Interviewer: The target is a bacterial peptidyl-prolyl cis-trans isomerase, with this sequence: MSKQVQFETTAGTIVIELDAERAPVTVANFLDYVKKGHYDGTIFHRVIKGFMIQGGGFEPGMKQKPTGEGIENEAKNGLRNQRYTLAMARTSDPHSASAQFFINTSDNGFLDNDRAQDGWGYAVFGKVVSGTEVVDLIERARTGRNGGHNDVPLEDVRIDRATEVV

The starting design is a 68-residue minibinder: SLLEDIDNLTSEQYQEIFQKAKRAYEKNPSAYGEAYGSVAYYYASLGNDGQASDAYRESFKRAIELLQ

Co-folded model of the target and the binder:
């Protein structure tokens, strides 16, 4: 059975199916952050309409949460950055993802390993299986600049609780 | 020029650039695929720390020039 995670958010509930077969390192890492409560109280802090919504790194007030070491980039796994898939956010170092993720709100094929300009792209590890309308609601949030960050929702969209669905 | 001020873009300008690149790509993928890809990749690369490499910054600037 595929593993699932539920996000209870201030905008509604999102359920994600994880692909441990194609992205075993990424899924294990993501589940570790879920189990230790890392995502609880974090916000979707970066929202770009027509592109993606991003979360898992900041609490209200743009307070960054500490994370562990980066993981290897599994973008060669054959999964595509299609609308409603989840991928790991990272720095310019392809092997720097830790806790931050994004949900694609468009088909973002230029982020895929075979089309990415750095030869790596962004590793897809799951997809939304319930609550795509919640994702779309978050995508429509009004955004602005906050403390040197662009595209920050003016009203916080908070993950109240992230739990593994058994 | 305005292209040299990419670090000082307003939130509105950020959204306008992305939407313009996406619309151009949708209308003519062969002409604008590289430009839209550079814009999308630049925006993705800012994700964790708001910083992009010089290479991504230069490809983003070239994309903006093509879209004008």
């Amino acid at each position: 059975m595929s593993k699932q995670v539920q996000f209870e958010t201030t905008a509604g509930t999102i359920v994600i199916e994880l692909d441990a077969e194609r992205a075993p390192v990424t899924v294990a890492n993501f589940l570790d952050y879920v189990k230790k409560g890392h995502y609880d109280g974090t916000i979707f802090h970066r929202v770009i309409k027509g592109f993606m919504i991003q979360g898992g790194g900041f609490e209200p007030g743009m307070k960054q949460k500490p994370t562990g070491e980066g993981i290897e980039n599994e973008a060669k796994n054959g999964l595509r950055n299609q609308r409603y898939t989840l991928a790991m956010a990272r720095t310019s170092d392809p092997h720097s993802a830790s806790a931050q993720f994004f949900i694609n709100t468009s088909d973002n094929g230029f982020l895929d390993n075979d089309r990415a300009q750095d030869g790596w792209g962004y590793a897809v590890f799951g997809k939304v299986v319930s609550g795509t309308e919640v994702v779309d609601l978050i995508e429509r949030a009004r955004t602005g600049r906050n403390g040197g960050h662009n595209d920050v929702p003016l009203e916080d969209v908070r993950i109240d609780r992230a739990t593994e669905v058994v | 020029s305005l292209l040299e001020d990419i670090d000082n873009l307003t939130s509105e300008q950020y959204q306008e650039i992305f939407q313009k690149a996406k619309r151009a790509y949708e209308k003519n993928p062969s002409a604008y695929g590289e430009a839209y890809g550079s814009v999308a990749y630049y925006y993705a690369s800012l994700g964790n720390d708001g910083q992009a490499s010089d290479a991504y910054r230069e490809s983003f600037k070239r994309a903006i020039e093509l879209l004008q």

How does it sit?

Designer: Its second helix lies across the target's F51, F110, L111 and Y122. The first helix meets the target's I48 to F51 stretch and the loop around D151, while the third reaches Q117 and D118. All structures and outcomes here come from computation, not from measurement.

Interviewer: What does F18L/S45T do to the binder?

Designer: It ranks far worse than the start, with no reliable placement. F18, in the first helix, rests against the target's I48, G50 and F51, and leucine may cover that patch less well. Threonine also adds a branch in the second helix, where the S45 backbone hydrogen-bonds to target Y122. Either could be responsible.

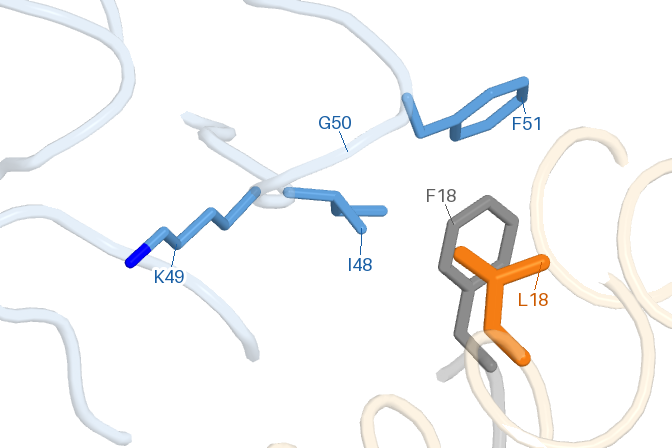
F18L near target I48, K49, G50 and F51, with the old side chain gray, the new one orange and target residues blue. Each close-up shows one of several predicted models, with close polar atoms joined by dashes; a bond that most other predictions lack is treated as absent in the text.

Interviewer: And Y43R/S59N?

Designer: Computed binding drops sharply, and the pose becomes uncertain. Y43 lies against target I48, its backbone bonded to R46, so arginine would bring like charges together. In the third helix, asparagine may not reproduce the hydrogen bond from S59 to target Q117.

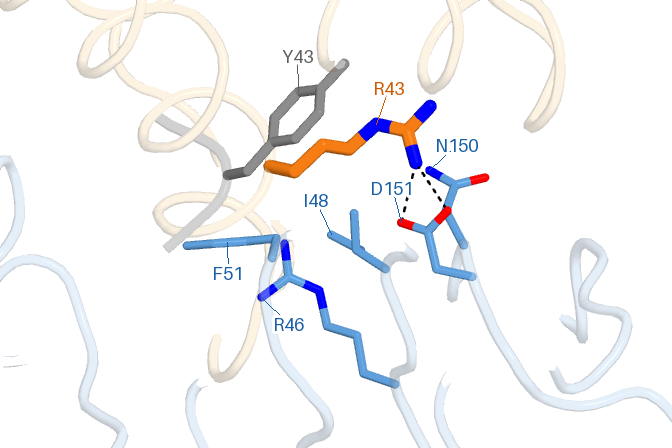
Y43R beside target R46, I48, F51 and D151.

Interviewer: How does D7Q/Y25N fare?

Designer: It is less likely to bind, by the model, which finds no dependable pose. D7, in a loop, has no lasting target contact, whereas Y25 in the first helix touches target F110. Losing that aromatic contact is the likelier cause.

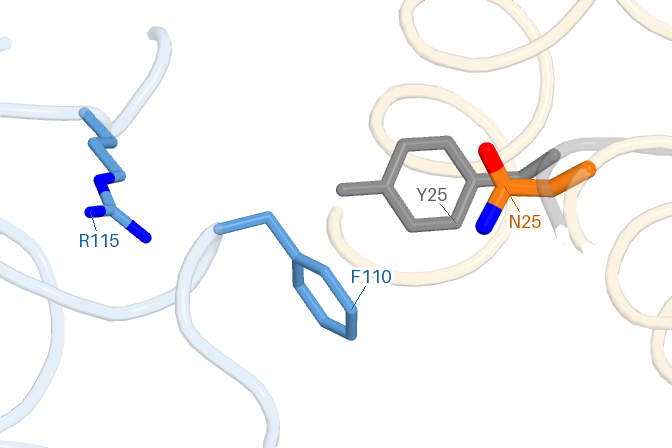
Y25N with target F110 and R115.

Interviewer: What about Q15L/A44V?

Designer: That candidate ranks worse. Leucine gives up the first-helix hydrogen bond from Q15 to target D151 and only grazes I48. In the second helix, A44 touches target L111 and Y122; valine trades L111 for F51. Contacts also shift elsewhere, so neither change can be singled out.

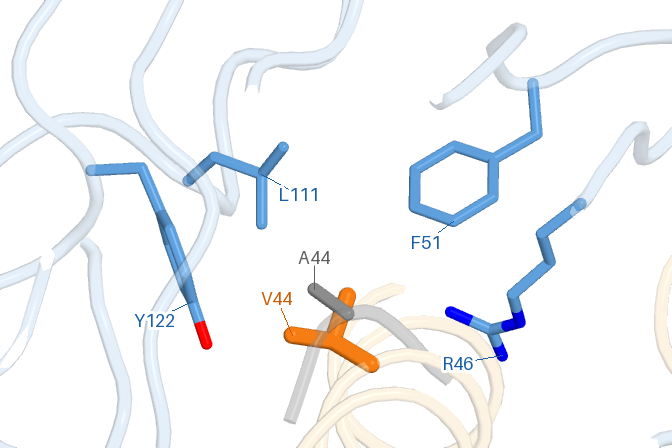
A44V among target R46, F51, L111 and Y122.

Interviewer: Suppose the changes are Y36K/Y41E.

Designer: They are predicted to be very damaging, leaving no trustworthy pose. Y36, in the second helix, leans on target F110. Y41 hydrogen-bonds to the target's R90, D118 and G121 and nestles against L111 and Y122. Both rings give way to charges, and the glutamate could be repelled by D118.

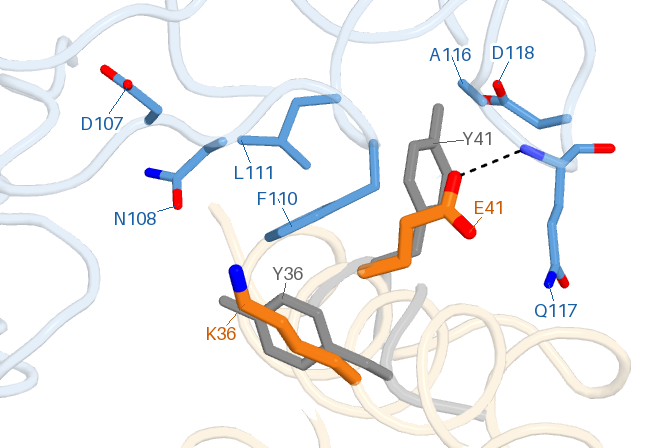
Y36K/Y41E near target F110, L111, Q117 and D118.

Interviewer: And the opposite charge, in Y41K/S59G?

Designer: Computed binding again falls steeply, with no settled placement. Failure with either charge suggests that the ring at 41 matters, although glycine at 59 also removes the bond to target Q117 and may loosen its helix.

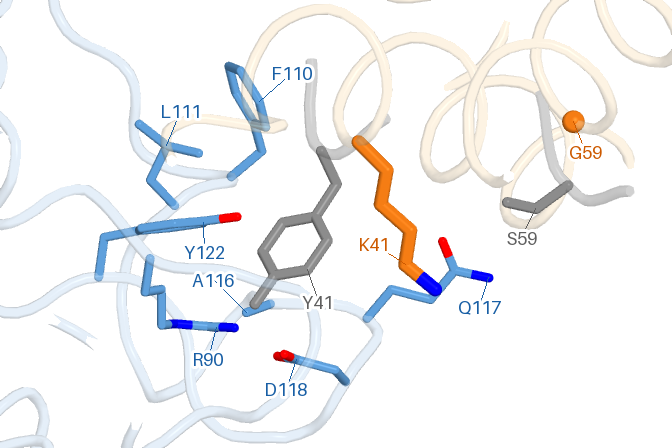
Y41K/S59G with target R90, Q117, D118 and Y122.

Interviewer: What happens with S38A/A44L?

Designer: It ranks better and replaces the start as the incumbent. Position 38 just brushes target Q117 with either residue. L44 keeps alanine's contacts with target L111 and Y122, reaches F51, M52 and F102, and makes a backbone hydrogen bond to R46. It seems to fill a hydrophobic pocket that alanine and valine are too short for, though S38A may contribute. Binder Y43 also gains a bond to target D151, while some first-helix contacts go.

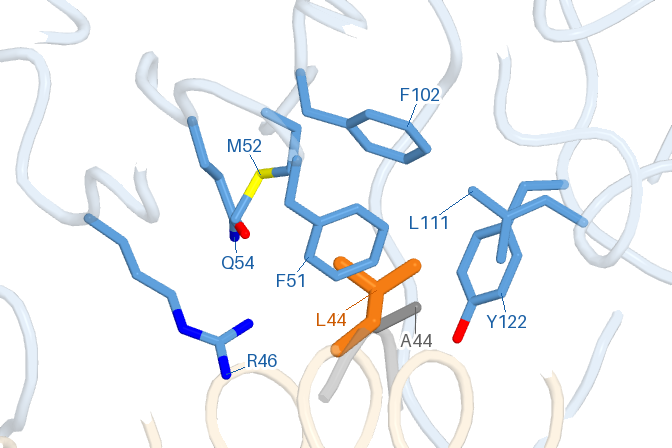
A44L among target F51, M52, F102, L111 and Y122.

Interviewer: From there, G37A/S45L?

Designer: Computed binding goes up, so both changes are carried forward. G37 hardly meets the target, but alanine sits against F110. S45 by now only skims target Y122, whereas leucine rests on S92. Both residues also favor a helix, which may offset binder N48 losing its contacts with target R90.

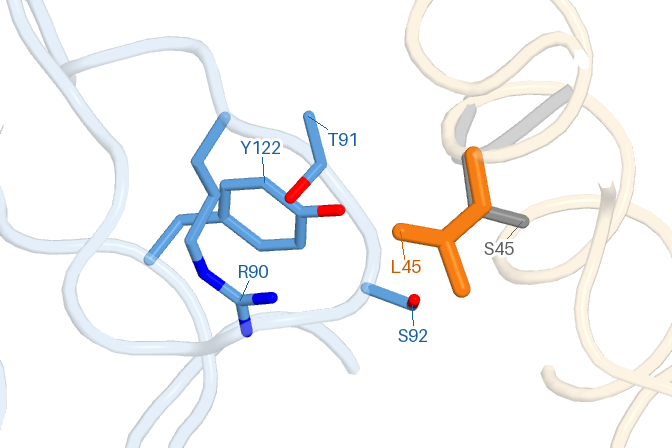
S45L near target R90, T91, S92 and Y122.

Interviewer: How about A37D/G47Q?

Designer: It ranks far below the incumbent. D37 still touches target F110 and gains a salt bridge to R115, and Q47, in the second helix, presses on R46 where glycine scarcely reached. But binder F18 loses target I48, K22 its bond to G50, and A40 its contact with F51. The larger side chains may shift the binder out of place.

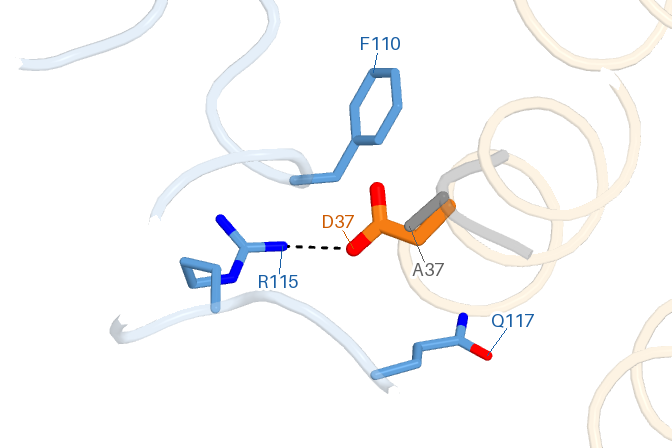
A37D with target F110, R115 and Q117.

Interviewer: And S11K/L45F?

Designer: The model rates it much less likely to bind and cannot place it reliably. In the incumbent's first helix, S11 touches target N150 and hydrogen-bonds to D151, a close fit that lysine may be too long for. Phenylalanine could also crowd target S92.

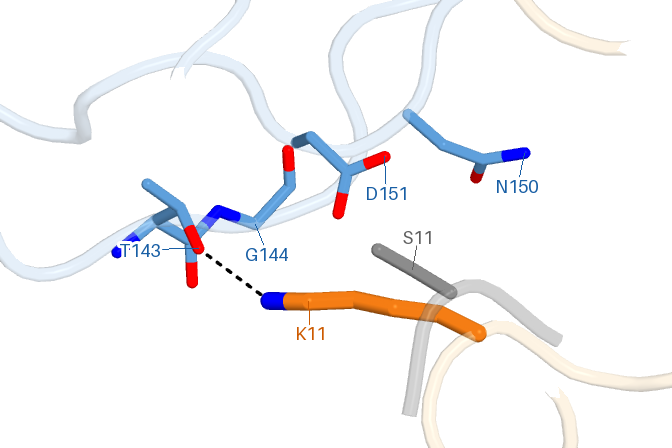
S11K near target T143, G144, N150 and D151.

Interviewer: What comes of Y41D/L44P?

Designer: A large drop in computed binding, and no credible pose. Aspartate replaces the ring with a negative charge beside target D118. Proline removes the pocket-filling leucine and probably distorts the second helix.

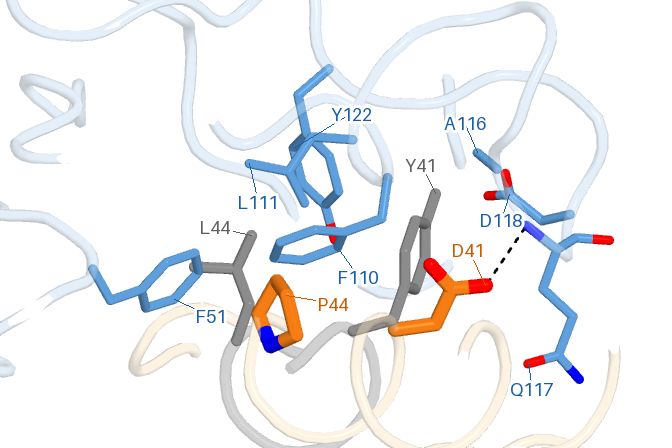
Y41D/L44P with target F51, L111, D118 and Y122.

Interviewer: What about A37V/S59T?

Designer: It ranks much worse. V37 still contacts target F110, and position 59 is only in faint contact with Q117 before and after, so the direct contacts explain little. Elsewhere, binder Q15 and Y41 lose hydrogen bonds to target T143 and R90, and A40 leaves F51. Side chains branched so near the backbone may suit these helices poorly.

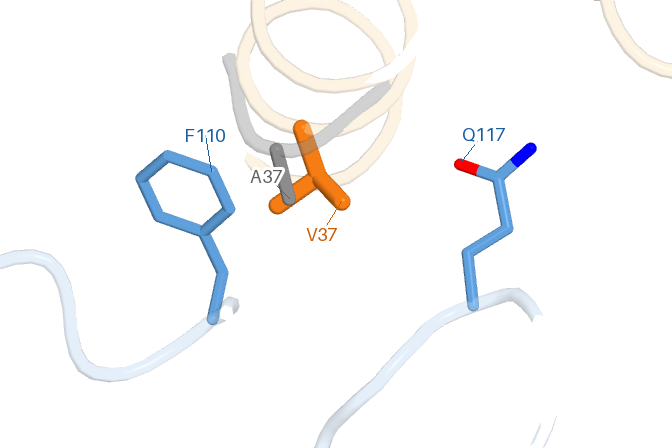
A37V beside target F110 and Q117.

Interviewer: And Y36N/L45N?

Designer: The pair is predicted to be strongly damaging. N36 keeps little of tyrosine's contact with target F110. N45 exchanges leucine's contact with target S92 for a hydrogen bond to Y122, and binder N48 takes over from Y41 in bonding to R90. The new polar contacts apparently cannot repay the lost nonpolar surface.

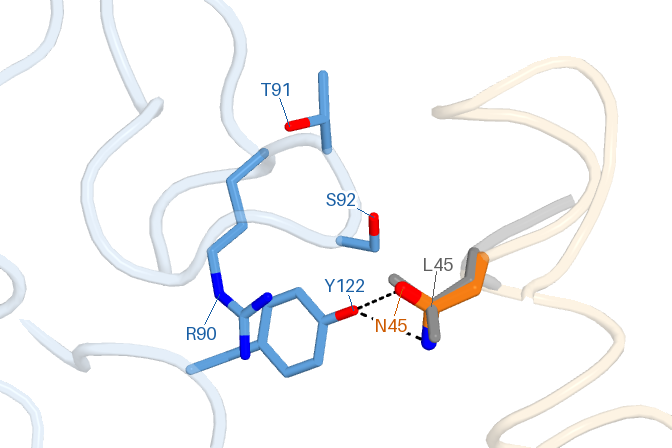
L45N near target R90, T91, S92 and Y122.

Interviewer: How does F18H/L44P do?

Designer: Far worse in the ranking, with its placement unresolved. Proline at 44 again likely disrupts both the helix and the pocket contacts. That obscures any cost of putting a more polar ring against target I48 and F51.

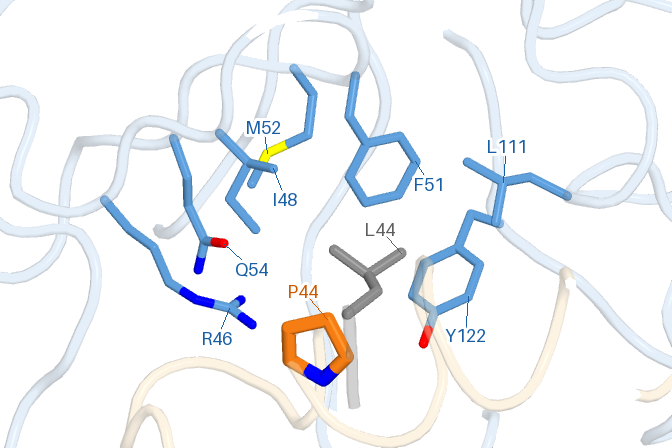
L44P among target R46, F51, M52, L111 and Y122.

Interviewer: And F18E/Y56F?

Designer: Computed binding goes down a long way, and no clear pose emerges. Glutamate puts a charge on the target's nonpolar I48 and F51, a plausible cause. Y56, in the third helix, lies against target Q117 and D118, and phenylalanine cannot keep its hydrogen bond to D118.

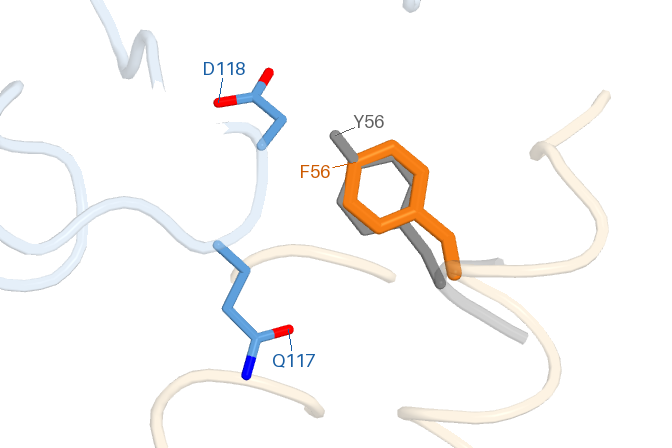
Y56F beside target Q117 and D118.

Interviewer: What does Y36L/Y43V give?

Designer: A candidate much less likely to bind, by the model. L36 still touches target F110. V43 keeps I48 and the backbone bond to R46 but loses D151 entirely. Binder Y41 also loses its hydrogen bonds, while the start of the binder gains contacts around target N150. Smaller side chains may let the whole binder reseat.

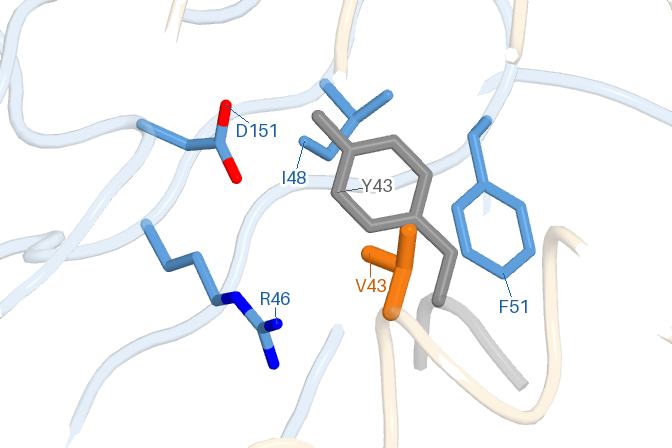
Y43V with target R46, I48, F51 and D151.

Interviewer: And Y36R/A37Y?

Designer: It ranks far worse and has no convincing pose. Both positions face target F110. Moving the tyrosine along by one residue leaves a charge at 36 and bulk at 37, where there may be little room.

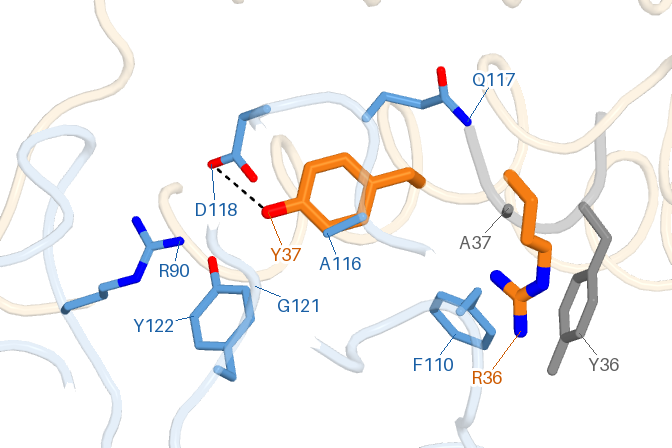
Y36R/A37Y near target F110, A116, Q117 and D118.

Interviewer: What about Y41F/A55K?

Designer: It is predicted to be advantageous and becomes the incumbent. F41 gives up tyrosine's hydrogen bonds to target R90 and D118 and its contacts with L111 and A116, but stays against D118 and Y122 and adds Q117. The ring therefore seems to matter more than the hydroxyl. Position 55, in the third helix, has no persistent target contact with either residue, so the contacts don't clearly explain the gain.

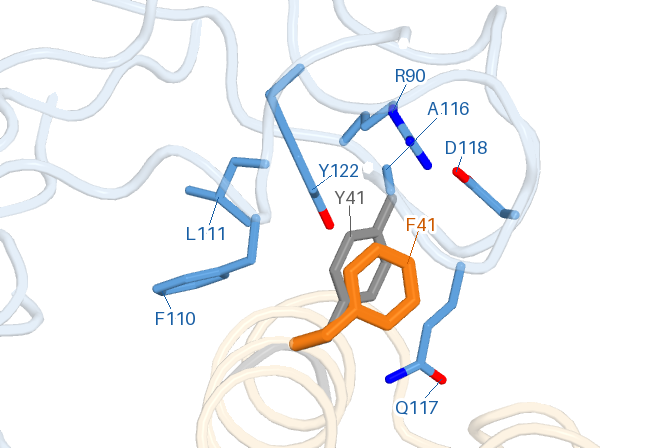
Y41F among target R90, Q117, D118 and Y122.

Interviewer: And A37Y/F41L on that design?

Designer: Computed binding falls heavily. Y37 touches target F110 as alanine does, but L41 keeps only Q117, losing D118 and Y122. Binder L44 also loses target F102, and Y56 and S59 lose Q117. Extra bulk at 37, the missing ring at 41, or both could be to blame.

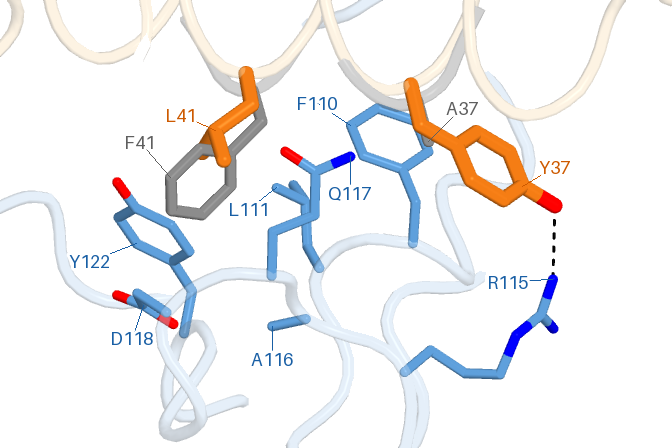
A37Y/F41L with target F110, Q117, D118 and Y122.

Interviewer: Which design is best overall?

Designer: The one carrying G37A/S38A/Y41F/A44L/S45L/A55K, which ranks far better than the start and has a confidently predicted interface. Its sequence is: SLLEDIDNLTSEQYQEIFQKAKRAYEKNPSAYGEAYAAVAFYYLLLGNDGQASDKYRESFKRAIELLQ

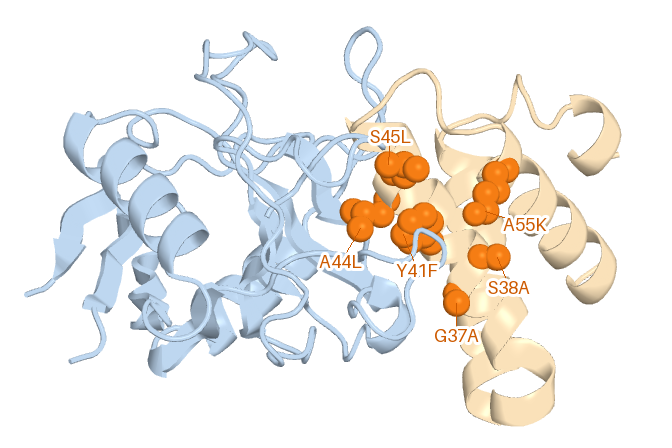
The final complex, with the target pale blue, the binder pale orange and side chains that differ from the start as orange spheres.

Interviewer: So what does this target want from a binder?

Designer: The predictions favor a largely nonpolar face on the second helix. At its center is leucine at 44, in the pocket formed by the target's F51, M52, F102, L111 and Y122. Around it they favor phenylalanine at 41 against target Q117, D118 and Y122, leucine at 45 by T91 and S92, tyrosine at 36 and a small alanine at 37 on F110, and tyrosine at 43 spanning I48 and D151.

On the flanks, the best design keeps F18 on target I48 and F51, and Y56 on Q117 and D118. Its polar side chains, including Q15, Q19, K22, N48, D49 and S59, supply hydrogen bonds around the edge.

The predictions disfavor charges in place of the interface aromatics, proline at 44, and anything tried at 37 that is larger than alanine. Since the changes come in pairs, these individual preferences are inferences. A new salt bridge or hydrogen bond does not appear to rescue a design that loses its nonpolar fit.